The target is an unannotated protein from an Actinomycetes bacterium, or possibly one domain of it.

Target sequence: MITMITKSGATNQIPCVGGVVVHEGKLLIVRRANEPGAGRWSIPGGRVEPGETHSQACVREVYEETGVEVMAGRILGSVERPSPSGGTYSIDDFSCVLVGPAQLTAGDDADEARWVTLSELESLPTVDGLLTELKSWYVFDSMV

Starting nanobody, numbered sequentially rather than by an antibody scheme: EVQLVESGGGLVQAGGSLRLSCVASGIDVEDAALAWYRQPPGNERDWVATILDDEIYYADSVKGRFTVSRDNAKNTLYLQMNSLEPEDTATYYCWDNYNQIWGQGTLVTVSS

Computed backbone of the complex, before any changes:
């Protein structure tokens, strides 16, 4: 019975989201403030909170981290990552659409956000797997 | 091939109205994530409005004056612009987010 509990990995999944926002050939990215991966760049995203849909969580996380207002469009893909707590991060990544200005608003000095070209992205220390995932979703085809 | 073609721009007096059209090919406007942007002379493009599914969002500067709509039979996105002001002078662009495609733009000039 204990094995059945661990085999129901769906009950151990931690729902997360990411937002892929491309505007005028540039990708919206944020630098992680906290470990693991502090100082590495990723797309905006985070955990789904109680009472939210995945789309609502994506919209909230993009705004909190960058000041950019979006709608979450279609899912580009889903990835799973091990969690330090023994569960699995289940991450849905959305194609997002701007519903506001592209101007970035720094939330605080520890929170950095950028619009980057493909060559800038490739020169930055990104979280493991990010470039491969974006390539597989053809995100690079929209970048300059 | 996806193409977006804007039309309906022109010269209008302040307080007047215009309706812009964006005719799409290669996509169905019903299923697309579409937006209107505008570029004032010598400035960056500014977001105007976005439509996705049944949700429509407007920039604060145009709320209550501009209305987005679709005609699925004509595969056309519209921007109805009322109570125009000189600050609305710009080239207006239609944008398809999923395909990352701009139209060619249509110029709107609002005279005082």
């Amino acid at each position: 019975m204990i094995t059945m509990i661990t085999k129901s990995g769906a009950t151990n999944q931690i729902p997360c989201v990411g937002g892929v926002v491309v505007h005028e050939g540039k990708l919206l990215i944020v630098r992680r403030a906290n470990e693991p991966g502090a100082g590495r760049w990723s797309i905006p995203g985070g955990r789904v909170e109680p009472g939210e849909t995945h789309s609502q969580a994506c919209v909230r996380e993009v705004y909190e981290e960058t000041g950019v207002e979006v709608m979450a469009g279609r899912i580009l893909g889903s990835v799973e990552r091990p969690s330090p707590s023994g569960g699995t991060y289940s991450i849905d990544d959305f194609s997002c659409v701007l519903v506001g200005p592209a101007q970035l608003t720094a939330g605080d000095d520890a929170d950095e956000a950028r619009w980057v070209t493909l060559s800038e992205l490739e020169s930055l220390p990104t979280v493991d797997g990010l470039l491969t995932e974006l390539k597989s979703w053809y995100v690079f085809d929209s970048m300059v | 091939e996806v193409q977006l073609v804007e039309s309906g721009g022109g010269l209008v007096q302040a307080g007047g109205s215009l309706r812009l059209s964006c005719v799409a090919s290669g996509i169905d406007v019903e299923d697309a994530a579409l937006a209107w942007y505008r570029q004032p002379p010598g400035n960056e493009r500014d977001w105007v409005a976005t439509i996705l599914d049944d949700e429509i969002y407007y920039a604060d500067s145009v709320k209550g004056r501009f209305t987005v709509s679709r005609d699925n039979a004509k595969n056309t996105l519209y921007l109805q612009m009322n109570s125009l002001e000189p600050e609305d002078t710009a080239t207006y662009y239609c944008w398809d987010n999923y395909n990352q495609i701009w139209g060619q733009g249509t110029l709107v000039t609002v005279s005082s």

All structures and binding outcomes here are computed, not measured, and may be mistaken.

Is Leu52 to Val, at a binder CDR2 position touching target Met71, a gain-of-affinity mutation? Yes, predicted affinity improves, and this variant becomes the parent sequence, the base for further mutations. Val52 still touches Met71. Binder Trp95 gains contact with target His23 and Glu24, and binder Tyr98 with target Val97, although three hydrogen bonds to the target backbone disappear. The shorter side chain may let the binder settle differently.

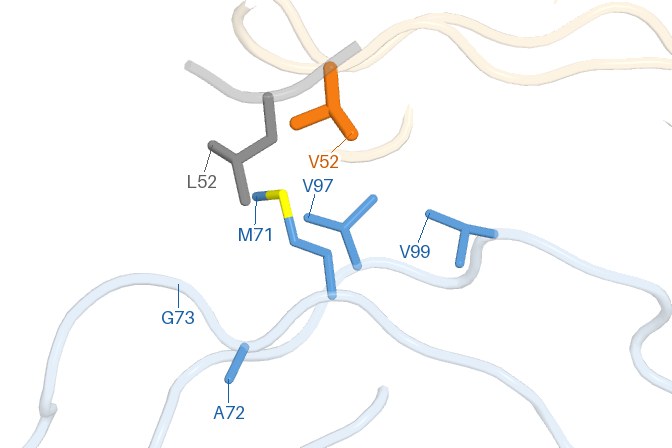
Leu52 to Val near target Met71, Val97 and Val99, with the old side chain gray, the new one orange and target residues blue. Here and below, any dashes link polar atoms that lie close in one sampled model; some don't hold up in repeat predictions, and the text doesn't count them.

Binder Thr50, in CDR2, rests against target Val99. How does Thr50 to Leu stack up against the parent sequence? Far behind it in predicted binding. No reliable bound arrangement emerges, perhaps because this spot favors a small, polar side chain.

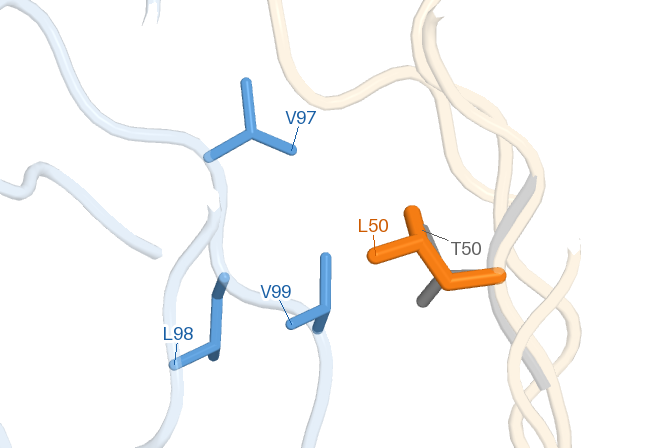
Thr50 to Leu, overlaid on the parent's pose, beside target Val97, Leu98 and Val99.

Binder Trp95, in CDR3, lies against target His23 and Glu24. In what direction, if any, does Trp95 to Tyr move binding? Predicted binding stays about level, so Trp95 remains. Tyrosine keeps the His23 contact and hydrogen-bonds to the Glu24 backbone, suggesting that either aromatic side chain can serve.

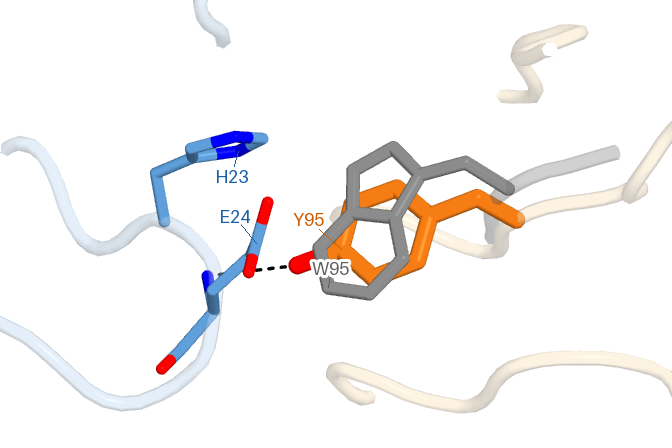
Trp95 to Tyr beside target His23 and Glu24.

Does Tyr57 to Glu, at a binder CDR2 position touching target Val99, make a better or a worse binder? Neither; it is predicted to be comparable and is not kept. Glu57 meets target Met71 instead. Binder Thr50 and Asn97 gain interactions while Ala33 and Trp95 lose theirs, so the changes may cancel.

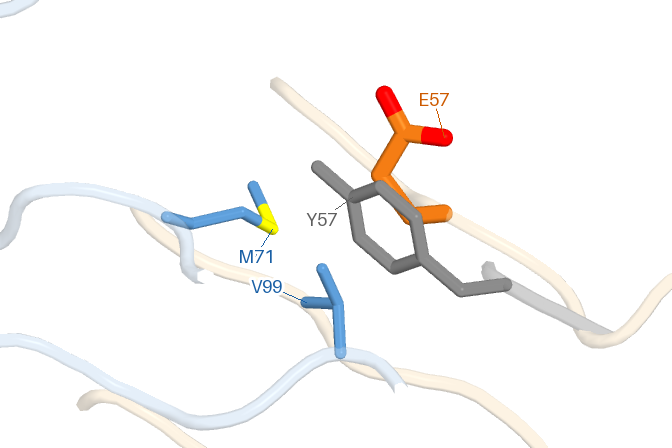
Tyr57 to Glu with target Met71 and Val99.

Binder Val52 sits against target Met71. How does Val52 to Ile change the interaction? It is expected to weaken it. Isoleucine also reaches target Val97, but binder Trp95 loses target Glu24. Since valine outdoes both leucine and isoleucine, its smaller size probably matters.

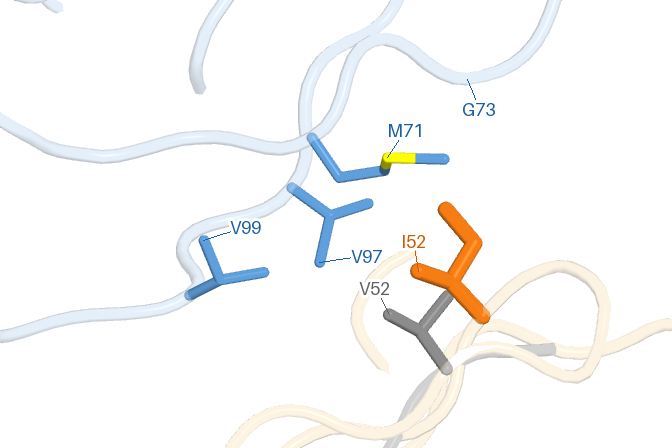
Val52 to Ile among target Met71, Gly73, Val97 and Val99.

Binder Asn97, in CDR3, touches target Val97. Does Asn97 to Phe raise affinity? No, predicted affinity drops sharply. The ring touches target Val97 and Leu98, but binder Trp95 comes away from target His23 and Glu24, hinting that the loop no longer sits as well.

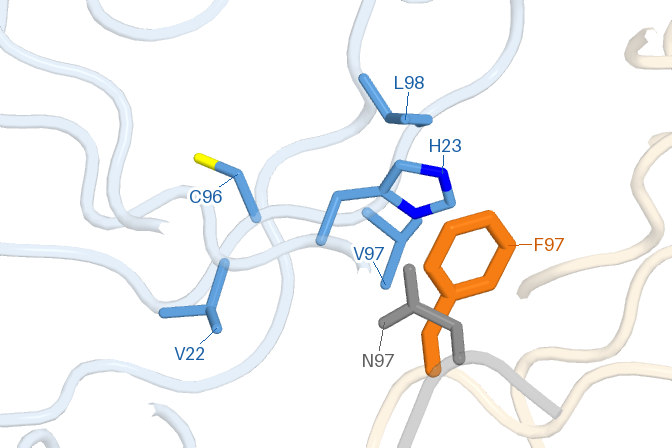
Asn97 to Phe near target Cys96, Val97 and Leu98.

Binder Ala33, in CDR1, also contacts target Val97. How does Ala33 to Tyr compare with the parent sequence? It falls far behind in computed binding. The binder cannot be placed with confidence, possibly because a ring does not fit where a methyl group does.

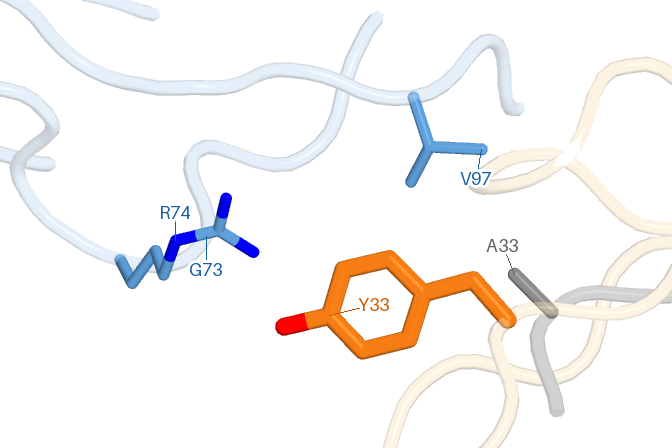
Ala33 to Tyr with target Gly73, Arg74 and Val97.

Which way, if any, does binding move with Asn97 to Lys, which puts a charge where the binder's amide side chain meets target Val97? Steeply downward, in the prediction. No dependable complex is found; a long, charged side chain may be hard to accommodate beside this nonpolar residue.

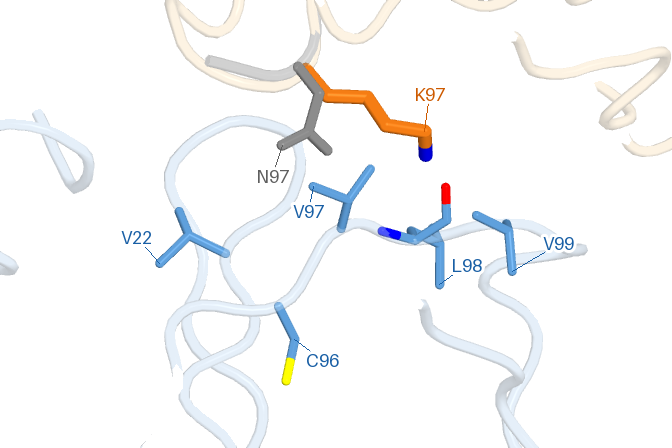
Asn97 to Lys, overlaid on the parent's pose, near target Val22 and Cys96 through Val99.

Binder Gln100, in CDR3, hydrogen-bonds to the backbone of target Val22, Glu24 and Gly25 and touches Val22 and His23. Does Gln100 to Ala give a better or a worse binder? A much worse one, as modelled. Alanine touches only target Ser142, and binder Trp95 and Trp102 lose contacts too. The glutamine amide probably anchors this side of the interface.

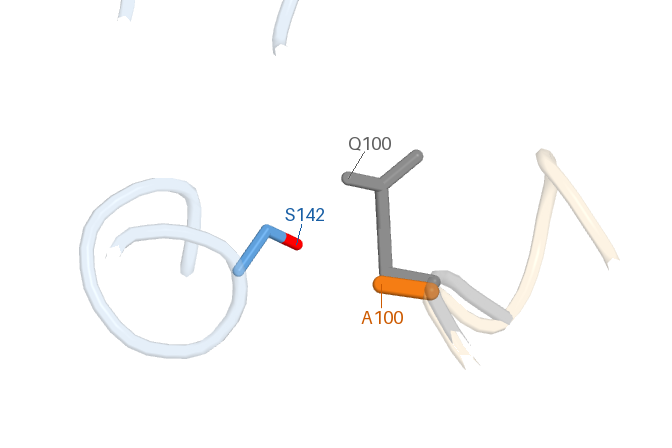
Gln100 to Ala near target Ser142, with the parent binder overlaid on the variant's pose.

Binder Tyr98, in CDR3, leans on target Val97. What does Tyr98 to Trp do to the interaction? It is predicted to strengthen it, and Trp98 joins the parent sequence. Tryptophan spans target Ser95, Cys96 and Val97, while binder Thr50 regains a hydrogen bond to the backbone of target Leu98. Broader coverage of the strand by the larger ring likely helps.

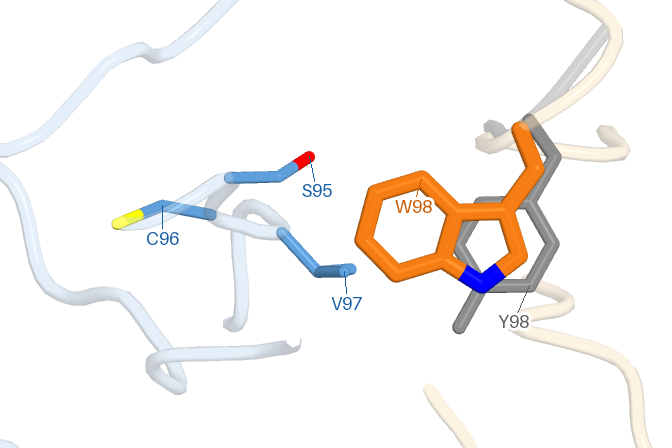
Tyr98 to Trp alongside target Ser95, Cys96 and Val97.

With binder Asn97 still against target Val97, is Asn97 to Tyr a gain-of-affinity mutation? No, it greatly reduces predicted affinity. The binder's placement becomes uncertain. As with phenylalanine, a ring seems a poor substitute for the small amide, even with a hydroxyl attached.

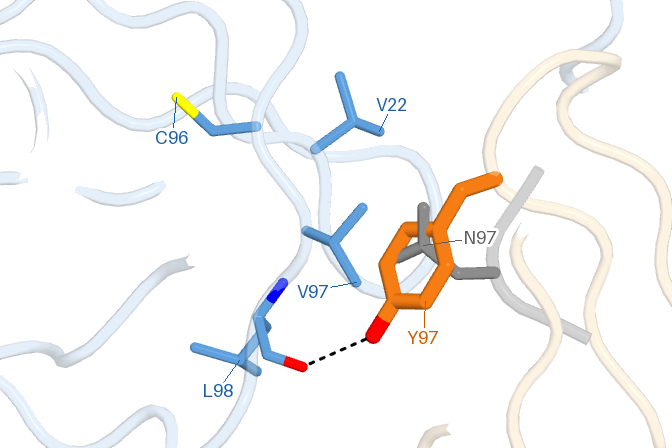
Asn97 to Tyr near target Val22, Cys96, Val97 and Leu98.

Binder Thr50 now touches target Val99 and hydrogen-bonds to the Leu98 backbone. Where does Thr50 to Val stand against the parent sequence? Far behind on predicted binding, with no trustworthy pose. Valine has nearly the same shape but no hydroxyl, which suggests that polarity matters here, even though the hydrogen bond comes and goes among the models.

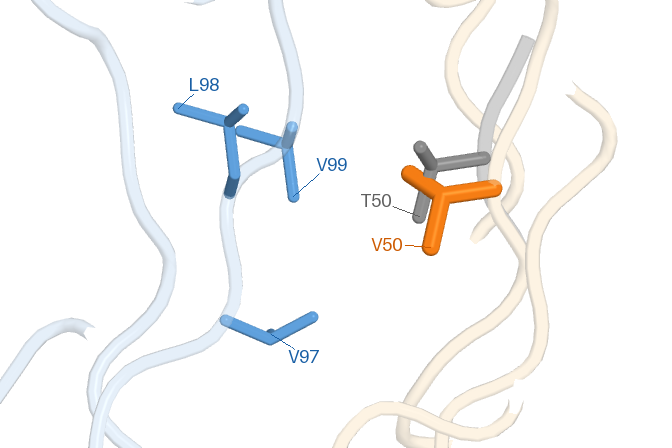
Thr50 to Val beside target Val97, Leu98 and Val99.

Binder Tyr57 contacts target Val99. In what direction, if any, does Tyr57 to Lys shift binding? Upward, by prediction, and Lys57 enters the parent sequence. Binder Lys57 and Thr50 both meet target Met71, binder Val52 reaches target Val97, and binder Trp98 reaches target Gly73, though a few interactions, including the Thr50 hydrogen bond, are lost. This repacking may explain the gain; reaching Met71 alone does not, since glutamate does that too.

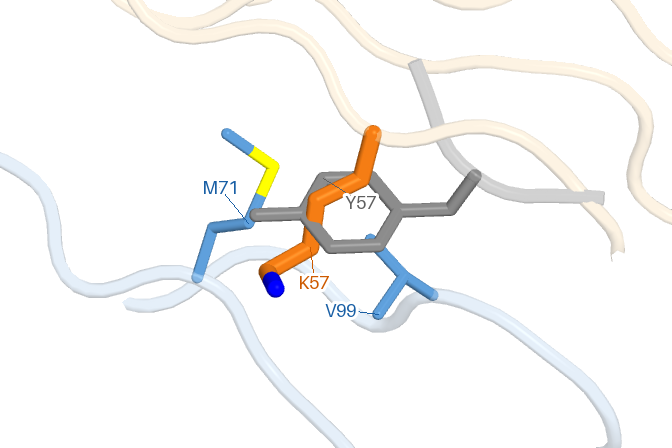
Tyr57 to Lys with target Met71 and Val99.

Is the binder better or worse with Trp95 to Thr, which replaces its ring against target His23 and Glu24? It is predicted to be far worse. Threonine makes no consistent target contact, and binder Gln100 and Trp102 lose their packing against target His23 and Glu24, respectively. It is probably too short to do what tryptophan and tyrosine do.

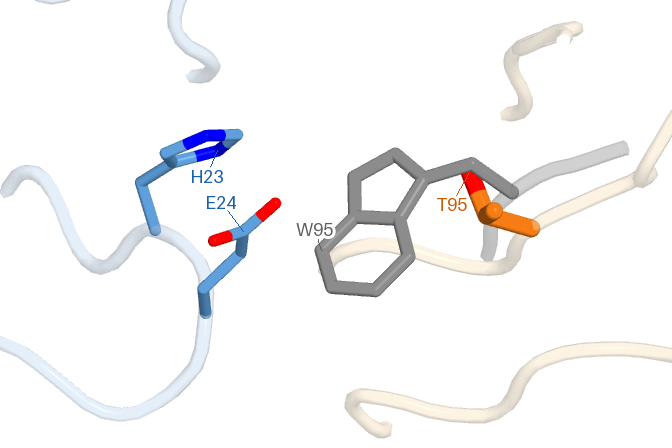
Trp95 to Thr beside target His23 and Glu24.

How does Asn97 to Val, a similarly sized replacement where the binder touches target Val97, affect the interaction? It is expected to weaken it greatly. The new valine keeps that contact, while binder Trp95 loses target Glu24 and binder Trp98 gains target Arg74. These small shifts do not explain so large a drop, but size alone seems insufficient at this position.

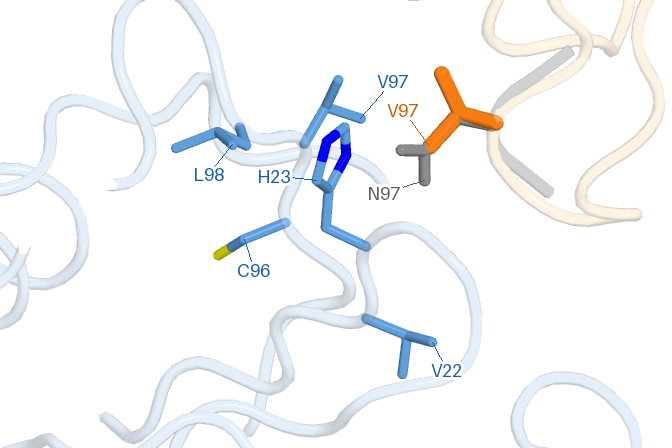
Binder Asn97 to Val near target Val22, His23 and Cys96 through Leu98.

Binder Gln100 still bonds to the backbone of target Val22, Glu24 and Gly25. Does Gln100 to Thr increase affinity? No, computed affinity falls steeply. Like alanine, threonine touches only target Ser142, and binder Trp95 and Trp102 again lose contacts. A polar group apparently needs glutamine's reach and geometry to make these bonds.

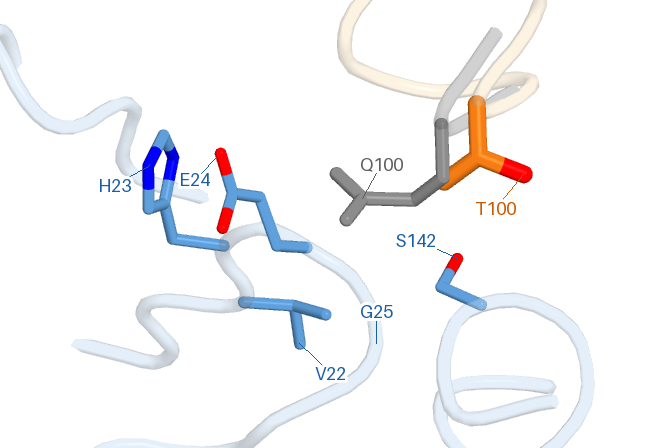
Gln100 to Thr with target Val22 through Gly25 and Ser142.

Binder Lys57 lies against target Met71. How does Lys57 to Leu measure up to the parent sequence? Roughly level in predicted binding, so Lys57 stays. Leucine keeps the Met71 contact, suggesting that lysine's hydrocarbon portion matters more than its charge.

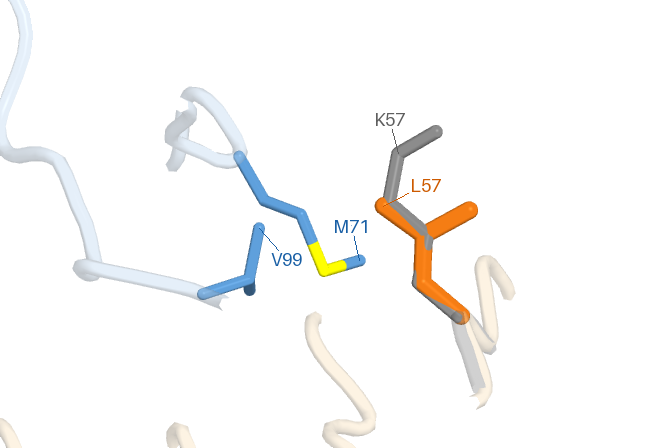
Lys57 to Leu with target Met71 and Val99.

The best design combines Leu52 to Val, Tyr98 to Trp and Tyr57 to Lys. It is predicted to bind far better than the starting nanobody, with a confidently modelled interface.

Final sequence: EVQLVESGGGLVQAGGSLRLSCVASGIDVEDAALAWYRQPPGNERDWVATIVDDEIKYADSVKGRFTVSRDNAKNTLYLQMNSLEPEDTATYYCWDNWNQIWGQGTLVTVSS

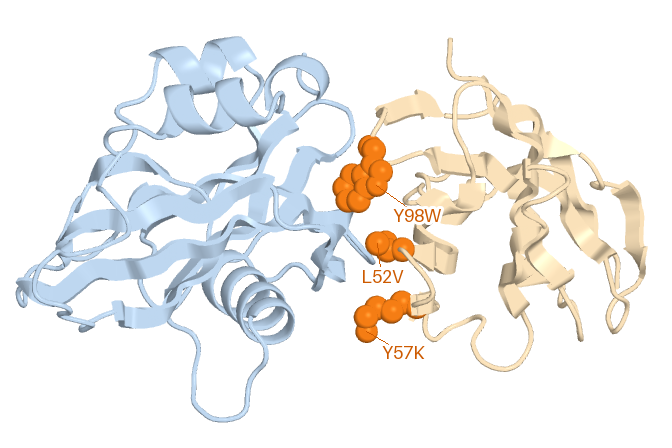
The whole final complex, with the target pale blue, the binder pale orange and side chains that differ from the start as orange spheres.

The predictions favor a binder that covers two patches of this target. On the largely nonpolar surface around target Met71, Val97 and Val99, they favor a compact valine at binder position 52, lysine or leucine at 57, and a broad tryptophan at 98. At target Val22 through Gly25, they favor binder Gln100 for backbone hydrogen bonds and an aromatic side chain at 95. Binder Trp47 and Glu55 also touch the first patch, and Tyr37 and Trp102 the second, but their importance is untested.

The predictions also favor keeping binder Ala33, Thr50 and Asn97. They argue against tyrosine at 33, nonpolar replacements at 50, larger side chains at 52, short ones at 95 or 100, and aromatic, positively charged or nonpolar substitutes at 97.